The target was a PadR N-terminal domain-containing transcription regulator from the TACK group.

Target sequence: MTRPKRETEKVEDLVWKDLAPYIILALLEKEPLHGYGVKKKILELSHAKMGSTTIYAIIYSLMKLGLVEGVWQDRRKVYKLTDKGKYVLDISRKAISQTITA

Starting minibinder sequence: MSVEERLRRSSSPLARAAAEAFEARRRYRREAPGEPFNDFVRRTFPEDSEAAKLARDFRVLLETGLLDEEQAARLAELLFAQ

All structures and effects described here came from prediction rather than measurement, and real binding may differ.

## Step 1: R56V and L66D

In the starting design, which served as the first reference, Arg56 of binder helix 4 rested against the target's Ser46, and Leu66, in the following loop, lay against the target's Tyr22. Substituting R56V and L66D was predicted to be severely damaging, and the pair was discarded. The variant could not be placed reliably on the target. A carboxylate beside an aromatic ring was a plausible cause, although the shortened side chain at 56 may also have contributed.

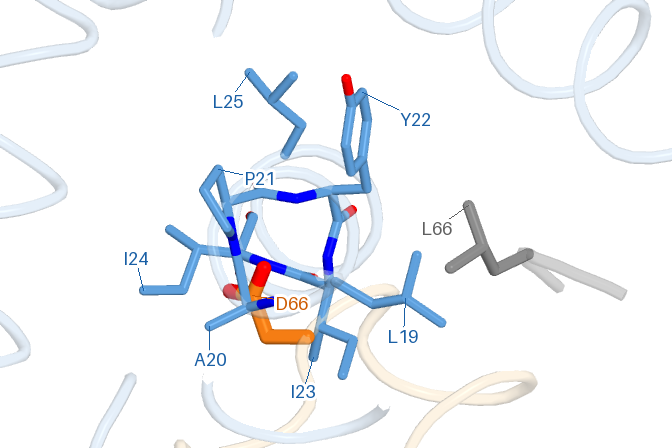
L66D overlaid on the reference pose near target Leu19, Tyr22 and Ile23, with the old side chain in gray, the new one in orange and target residues in blue. The close-ups each come from a single predicted structure, whose polar contacts are dashed; the description keeps to bonds found in a majority of the models.

## Step 2: L14F and R56Y

L14F replaced a leucine of binder helix 2 that touched target Glu7, while R56Y replaced the arginine beside target Ser46. The modelled interface improved, and this variant became the reference. Phe14 reached both Glu7 and Thr8 of the target, Tyr56 lay against its His47, and binder Leu75 gained a contact with target Ile100. The broad rings probably covered more surface, but their separate contributions were unresolved.

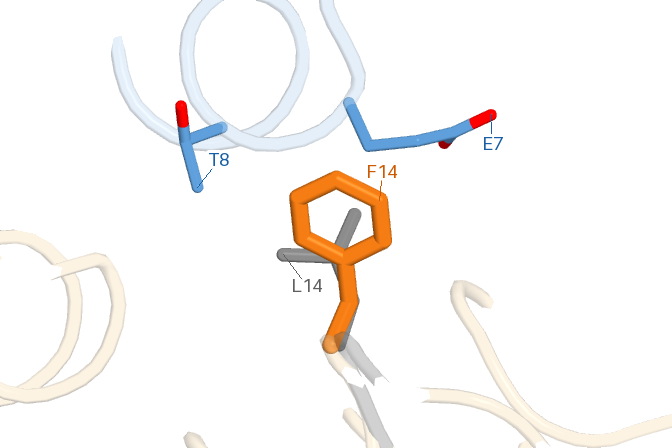
L14F beside target Glu7 and Thr8.

## Step 3: N38P and R42K

Both substitutions fell in binder helix 3, where Asn38 only grazed target His47 and Arg42 had no consistent partner. Computed binding was essentially unchanged, so the reference stood. Pro38 settled against target His47, whereas Lys42 still made no lasting contact. A small gain in packing at this edge apparently counted for little.

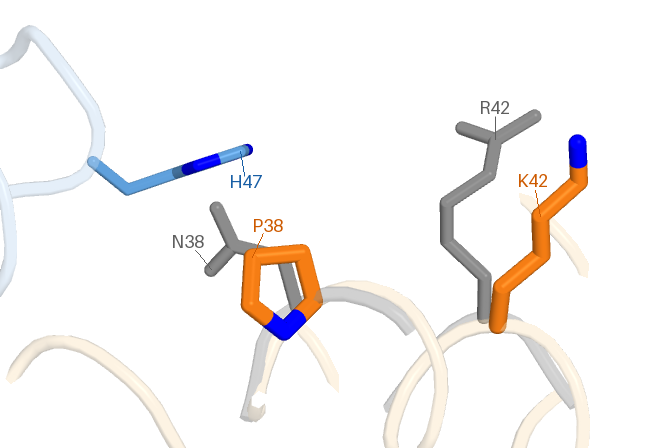
N38P and R42K, shown with target His47.

## Step 4: L61V and F80Y

L61V shortened a helix 4 leucine that contacted target Val15 and Ile23, and F80Y added a hydroxyl to a helix 5 ring lying against target Glu7 and Val11. Computed binding fell steeply, and neither was kept. No dependable arrangement of the complex emerged. Valine, which is shorter and less suited to helices, may have left a hydrophobic gap, or the tyrosine hydroxyl may have been awkward to accommodate.

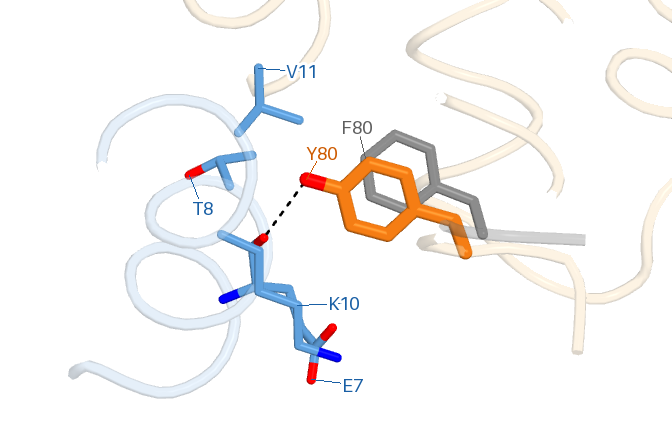
F80Y with target Glu7, Thr8, Lys10 and Val11.

## Step 5: D57E and T64L

Two side chains of binder helix 4 were enlarged. Asp57 had touched target Val11 and hydrogen-bonded to Trp16, while Thr64 had leaned on target Leu27. The modelled interface deteriorated sharply, and the variant was set aside. With no credible pose to inspect, the cause remained uncertain, but either larger residue could have crowded a closely fitting helix.

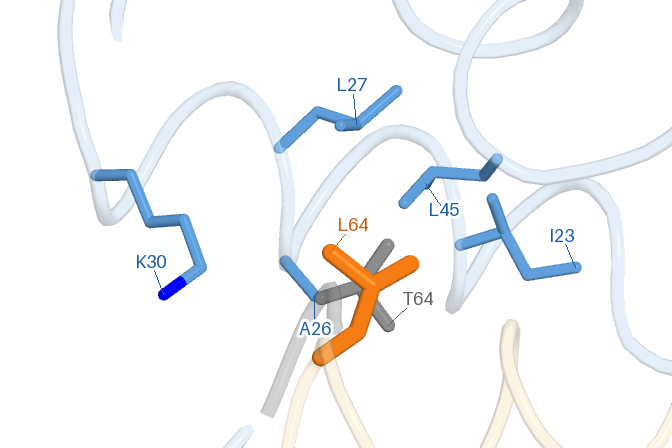
T64L among target Ile23, Ala26, Leu27, Lys30 and Leu45.

## Step 6: E50R and L54N

Earlier in binder helix 4, Glu50 hydrogen-bonded to target Thr8, and Leu54 covered target Thr8 and Val11. Together, E50R and L54N were predicted to be highly damaging and were rejected. The binder lost any well-defined position. Reversing the charge at 50 may have brought repulsion from target Arg6, the glutamate's salt-bridge partner in the starting design, while asparagine offered a polar amide where leucine had supplied a nonpolar surface.

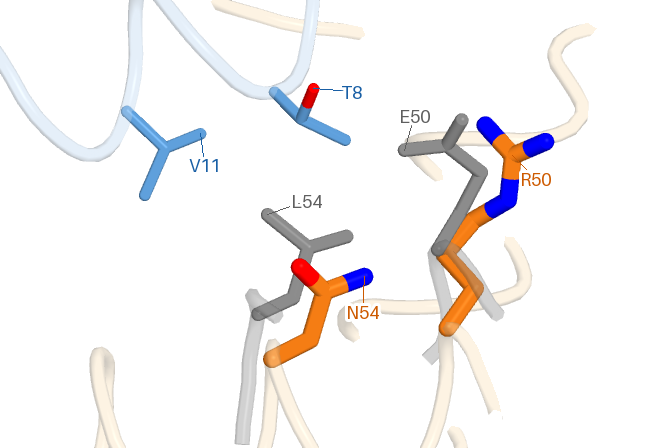
E50R and L54N facing target Thr8 and Val11.

## Step 7: F14P and L78A

F14P removed the binder ring that lay over target Glu7 and Thr8, and L78A trimmed a helix 5 leucine that merely brushed target Thr99. Computed binding went down, and the reference was retained. Pro14 touched only target Glu7 and Ala78 had no regular partner, although binder Asp57 picked up target Glu12. Lost packing offered one explanation, and a proline disturbing helix 2 another.

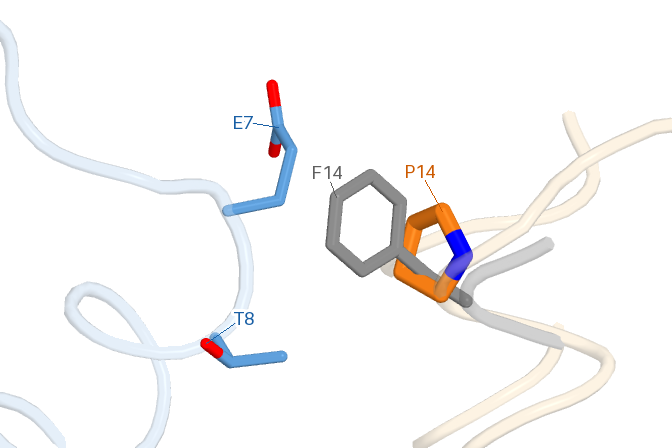
F14P next to target Glu7 and Thr8.

## Step 8: N38P, D57A, G65R and Q71T

Among the binder residues replaced, Asn38 skimmed target His47, and Asp57 touched target Val11 and hydrogen-bonded to Trp16. Gly65, in the loop after helix 4, made a backbone hydrogen bond to target Arg93, and Gln71 of helix 5 hydrogen-bonded to target Ser97. The combination was predicted to be advantageous, and all four substitutions entered the reference.

Pro38 had no stable contact. Ala57 kept target Val11 but gave up the hydrogen bond, Arg65 preserved the backbone bond, and Thr71 nestled against target Ser97 and Ile100. Binder Val60 additionally reached target Val15 and Ser46. Trading polar groups for compact packing may have seated the helices better, though no single substitution could be credited.

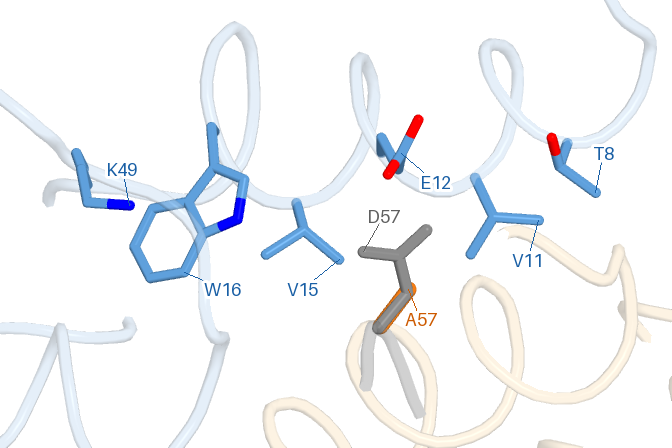
D57A surrounded by target Thr8, Val11, Glu12, Val15, Trp16 and Lys49.

## Step 9: R65Y

R65Y alone altered the binder loop residue whose backbone bonded to target Arg93. The modelled interface deteriorated drastically, so arginine stayed. The variant found no convincing pose. Since glycine and arginine had both been accommodated, a positive charge was evidently not required. The rigid, bulky ring perhaps could not bend out of the way as a flexible arginine could.

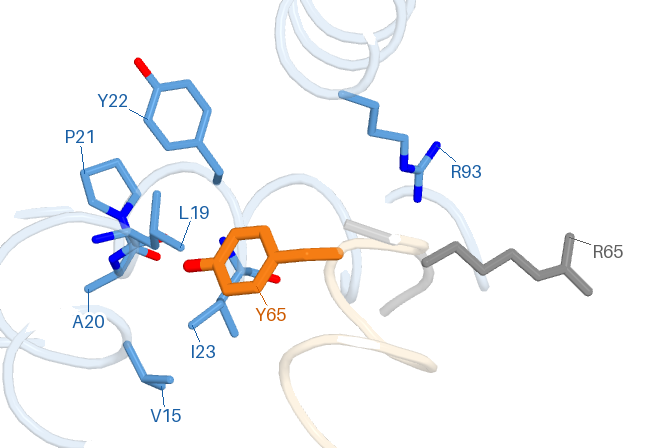
R65Y overlaid on the reference pose, with target Val15, Leu19 to Ile23 and Arg93.

## Step 10: R59H

Arg59 in binder helix 4 donated a hydrogen bond to the backbone of target Glu44. On its replacement by histidine, computed binding rose substantially, giving a new reference. His59 rested on target Leu45. Binder Phe37 formed a backbone-to-backbone hydrogen bond with target Glu44, and binder Pro38 met target Leu45 and Ser46, while binder Val60 lost Ser46. The shorter side chain seemed to let helix 3 approach the target, replacing a flexible side-chain bond with a main-chain one.

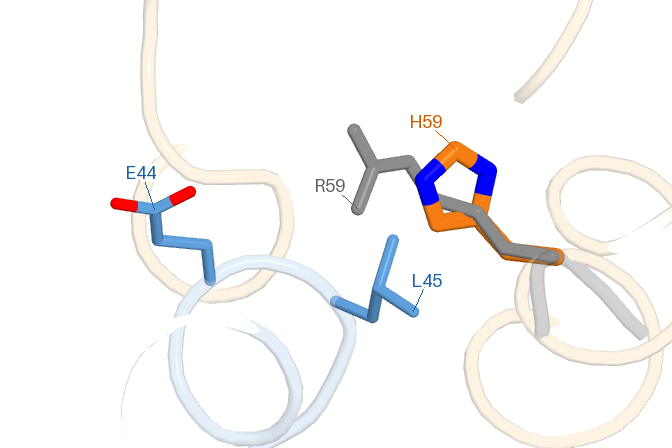
R59H beside target Glu44 and Leu45.

## Step 11: M1E and L66I

M1E changed the binder's first residue, which had no persistent target contact, and L66I changed the loop leucine lying against target Tyr22 and Ile23. The pair was predicted to be tolerated, without benefit, and was not adopted. Glu1 remained unengaged, while Ile66 kept target Tyr22 and exchanged Ile23 for Ile96. One branched hydrocarbon appeared to serve about as well as the other.

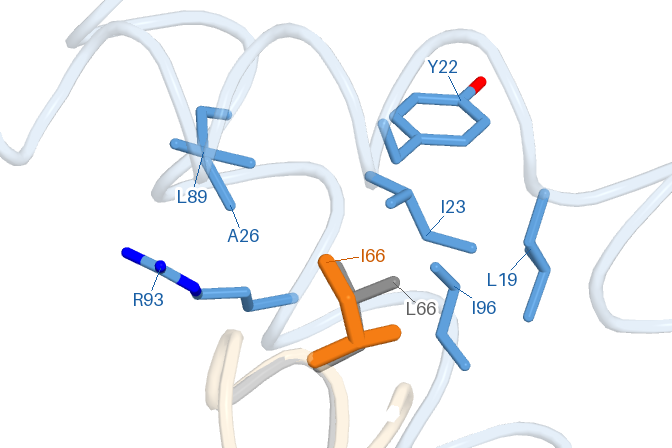
L66I with target Leu19, Tyr22, Ile23, Ala26, Leu89, Arg93 and Ile96.

## Step 12: E50F, L61Q, E63R and F80L

In binder helix 4, Glu50 formed a salt bridge with target Arg6 and a hydrogen bond with Thr8, Leu61 touched target Val15, and Glu63 lay on target Leu45 with a backbone hydrogen bond to Lys30. Phe80 in helix 5 contacted target Glu7 and Val11. Replacing all four was predicted to be very damaging, and the reference was unchanged. The binder's placement became uncertain. Loss of the Glu50 interactions, a polar glutamine against valine and a new positive charge near target Lys30 were all plausible reasons.

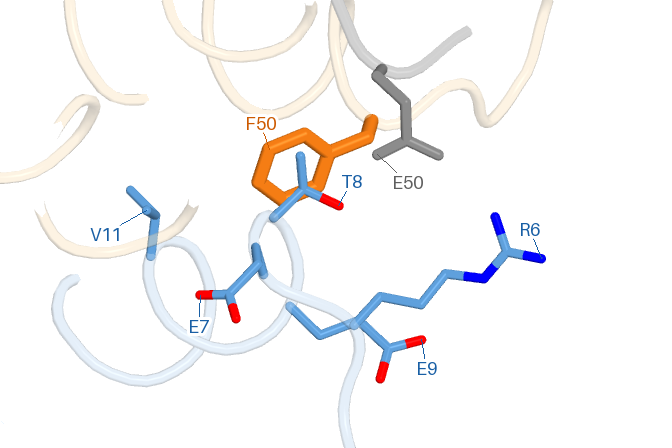
E50F overlaid on the reference pose near target Arg6 to Glu9 and Val11.

## Step 13: L66I and A73K

Binder Leu66, against target Tyr22 and Ile23, again became isoleucine, this time alongside A73K at a helix 5 position without a regular target partner. Computed binding held level, and neither substitution was carried forward. Ile66 retained only target Tyr22, and Lys73 engaged nothing consistently. The result supported the view that position 66 accepted a similar hydrophobic side chain.

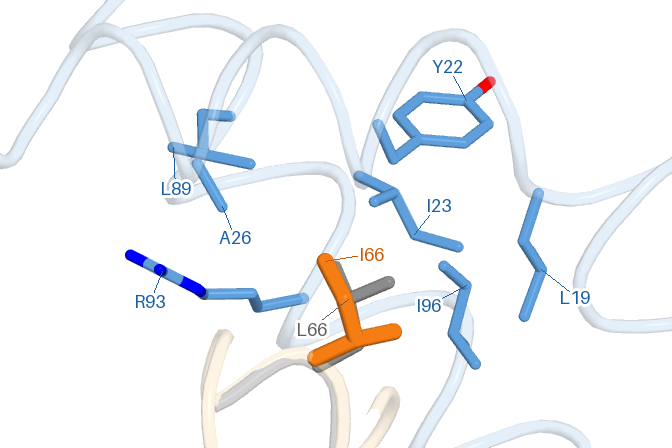
L66I amid target Leu19, Tyr22, Ile23, Ala26, Leu89, Arg93 and Ile96.

## Step 14: L54M and L66N

L54M replaced the binder leucine over target Thr8 and Val11, and L66N replaced the one beside target Tyr22 and Ile23. Computed binding dropped heavily, and both were abandoned. No trustworthy complex was obtained. Asparagine was the likelier culprit, since isoleucine had been accepted at 66 whereas both variants with a polar residue there had fared badly. An effect of methionine could not be excluded.

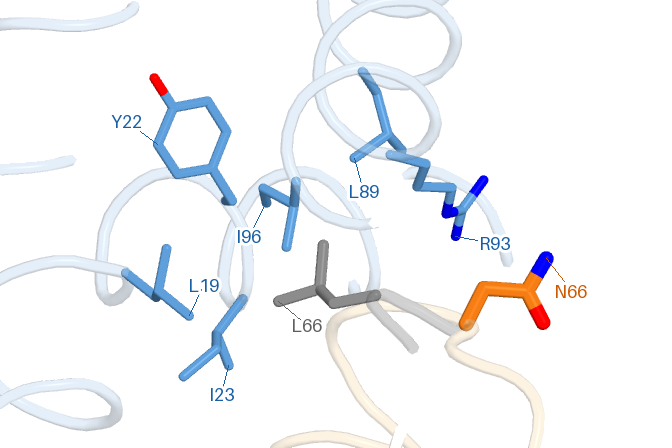
L66N overlaid on the reference pose, with target Leu19, Tyr22, Ile23, Leu89, Arg93 and Ile96.

## Step 15: E47A and F80L

E47A removed a charge from a binder loop position with no sustained target contact, and F80L reduced the side chain touching target Glu7 and Val11. The modelled interface improved, and both joined the reference. Ala47 had no partner and Leu80 only grazed target Glu7, but binder Phe14 now reached target Val11, Pro38 reached target Glu44, and Ala57 reached target Val15. Removing the ring may have allowed closer seating, although an indirect effect of Ala47 was also possible. In hindsight, F80L was unlikely to explain step 12.

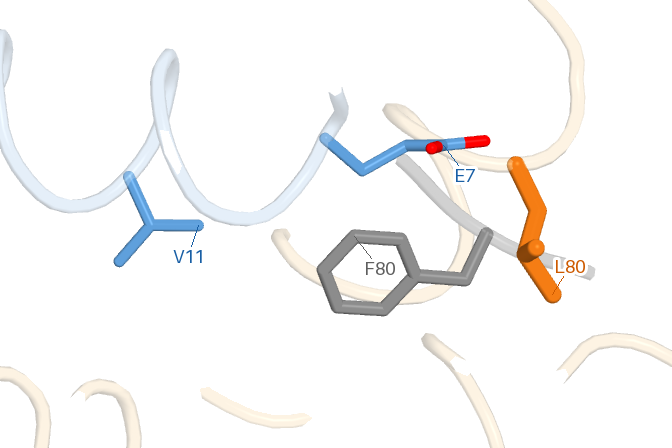
F80L near target Glu7 and Val11.

## Step 16: A57D and L67Y

A57D restored the original aspartate where the binder's alanine now touched target Val15, and L67Y enlarged a loop leucine lying against target Ile96 and Ile100. The modelled interface deteriorated severely, and the pair was dropped. The binder could no longer be positioned with confidence. Aspartate had been accommodated in earlier references, which cast suspicion on the bulky tyrosine, though the surroundings of position 57 had also shifted since then.

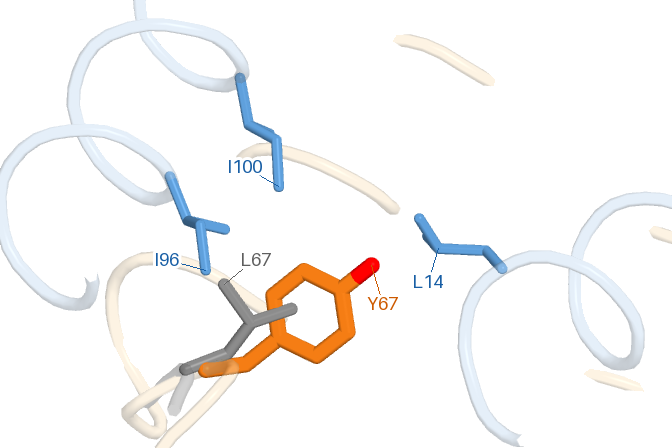
L67Y overlaid on the reference pose beside target Leu14, Ile96 and Ile100.

## Step 17: Y56R

Binder Tyr56, which lay against target Ser46 and His47 and hydrogen-bonded to the latter, was returned to arginine. The substitution was predicted to be tolerated, with no clear gain or loss, and tyrosine was kept. Arg56 scarcely reached target Ser46, and both the backbone bond from binder Phe37 and the contact of binder Ala57 with target Val15 disappeared. New contacts may have compensated, as binder Leu66, Thr71 and Arg74 met target Leu19, Ser97 and Thr101, respectively. The ring at 56 thus seemed dispensable in this background.

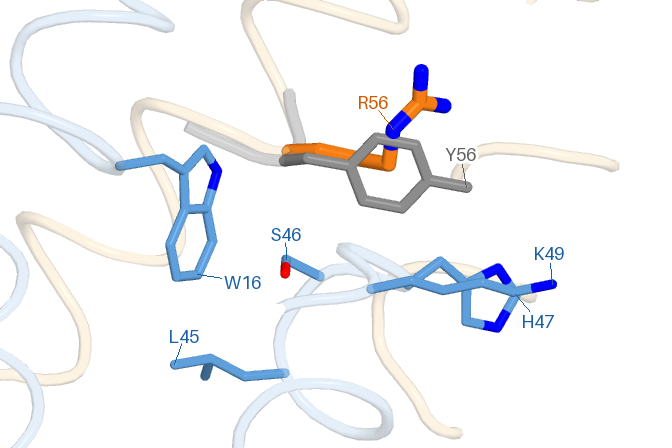
Y56R with target Trp16, Leu45, Ser46, His47 and Lys49.

## The resulting design

The best design was the reference from step 15, which carried L14F, N38P, E47A, R56Y, D57A, R59H, G65R, Q71T and F80L. Its interface was modelled with confidence, and its predicted binding was far above that of the start.

Final sequence: MSVEERLRRSSSPFARAAAEAFEARRRYRREAPGEPFPDFVRRTFPADSEAAKLAYAFHVLLETRLLDEETAARLAELLLAQ

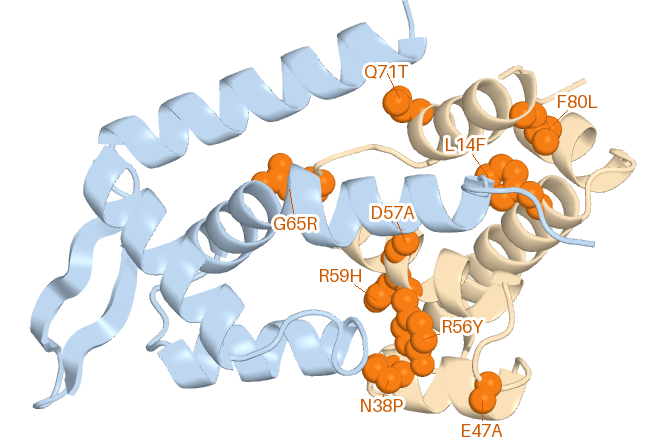
The whole final complex, with the target in pale blue, the binder in pale orange and side chains that differ from the start as orange spheres.

The predictions favored a largely nonpolar face on binder helix 4, with Leu54, Ala57, Phe58, Val60 and Leu61 covering target Val11, Val15, Trp16 and Ile23. They also favored aliphatic residues at binder positions 66 and 67, against target Tyr22, Ile23, Ile96 and Ile100, with binder Thr71, Arg74, Leu75 and Leu78 gathered around Ile100. At one edge, binder Phe14 covered target Glu7, Thr8 and Val11, and binder Glu50 hydrogen-bonded to Thr8. At the other, the compact binder His59, the clearest individual gain, lay on target Leu45 and accompanied a main-chain bond from helix 3 to target Glu44. Binder Arg65 paired with target Glu29, while the backbone at binder positions 64 and 65 bonded to target Arg93.

The predictions argued most directly against tyrosine at binder position 65. Less certainly, because the substitutions came in combination, they disfavored polar residues at 54, 61 and 66, larger ones at 57, 64 and 67, proline at 14 and loss of the acid at 50. Positions 1, 42 and 73 appeared permissive, and 56 accepted tyrosine or arginine. Overall, the modelled target preferred closely fitted nonpolar side chains that left room for backbone hydrogen bonds at the margins.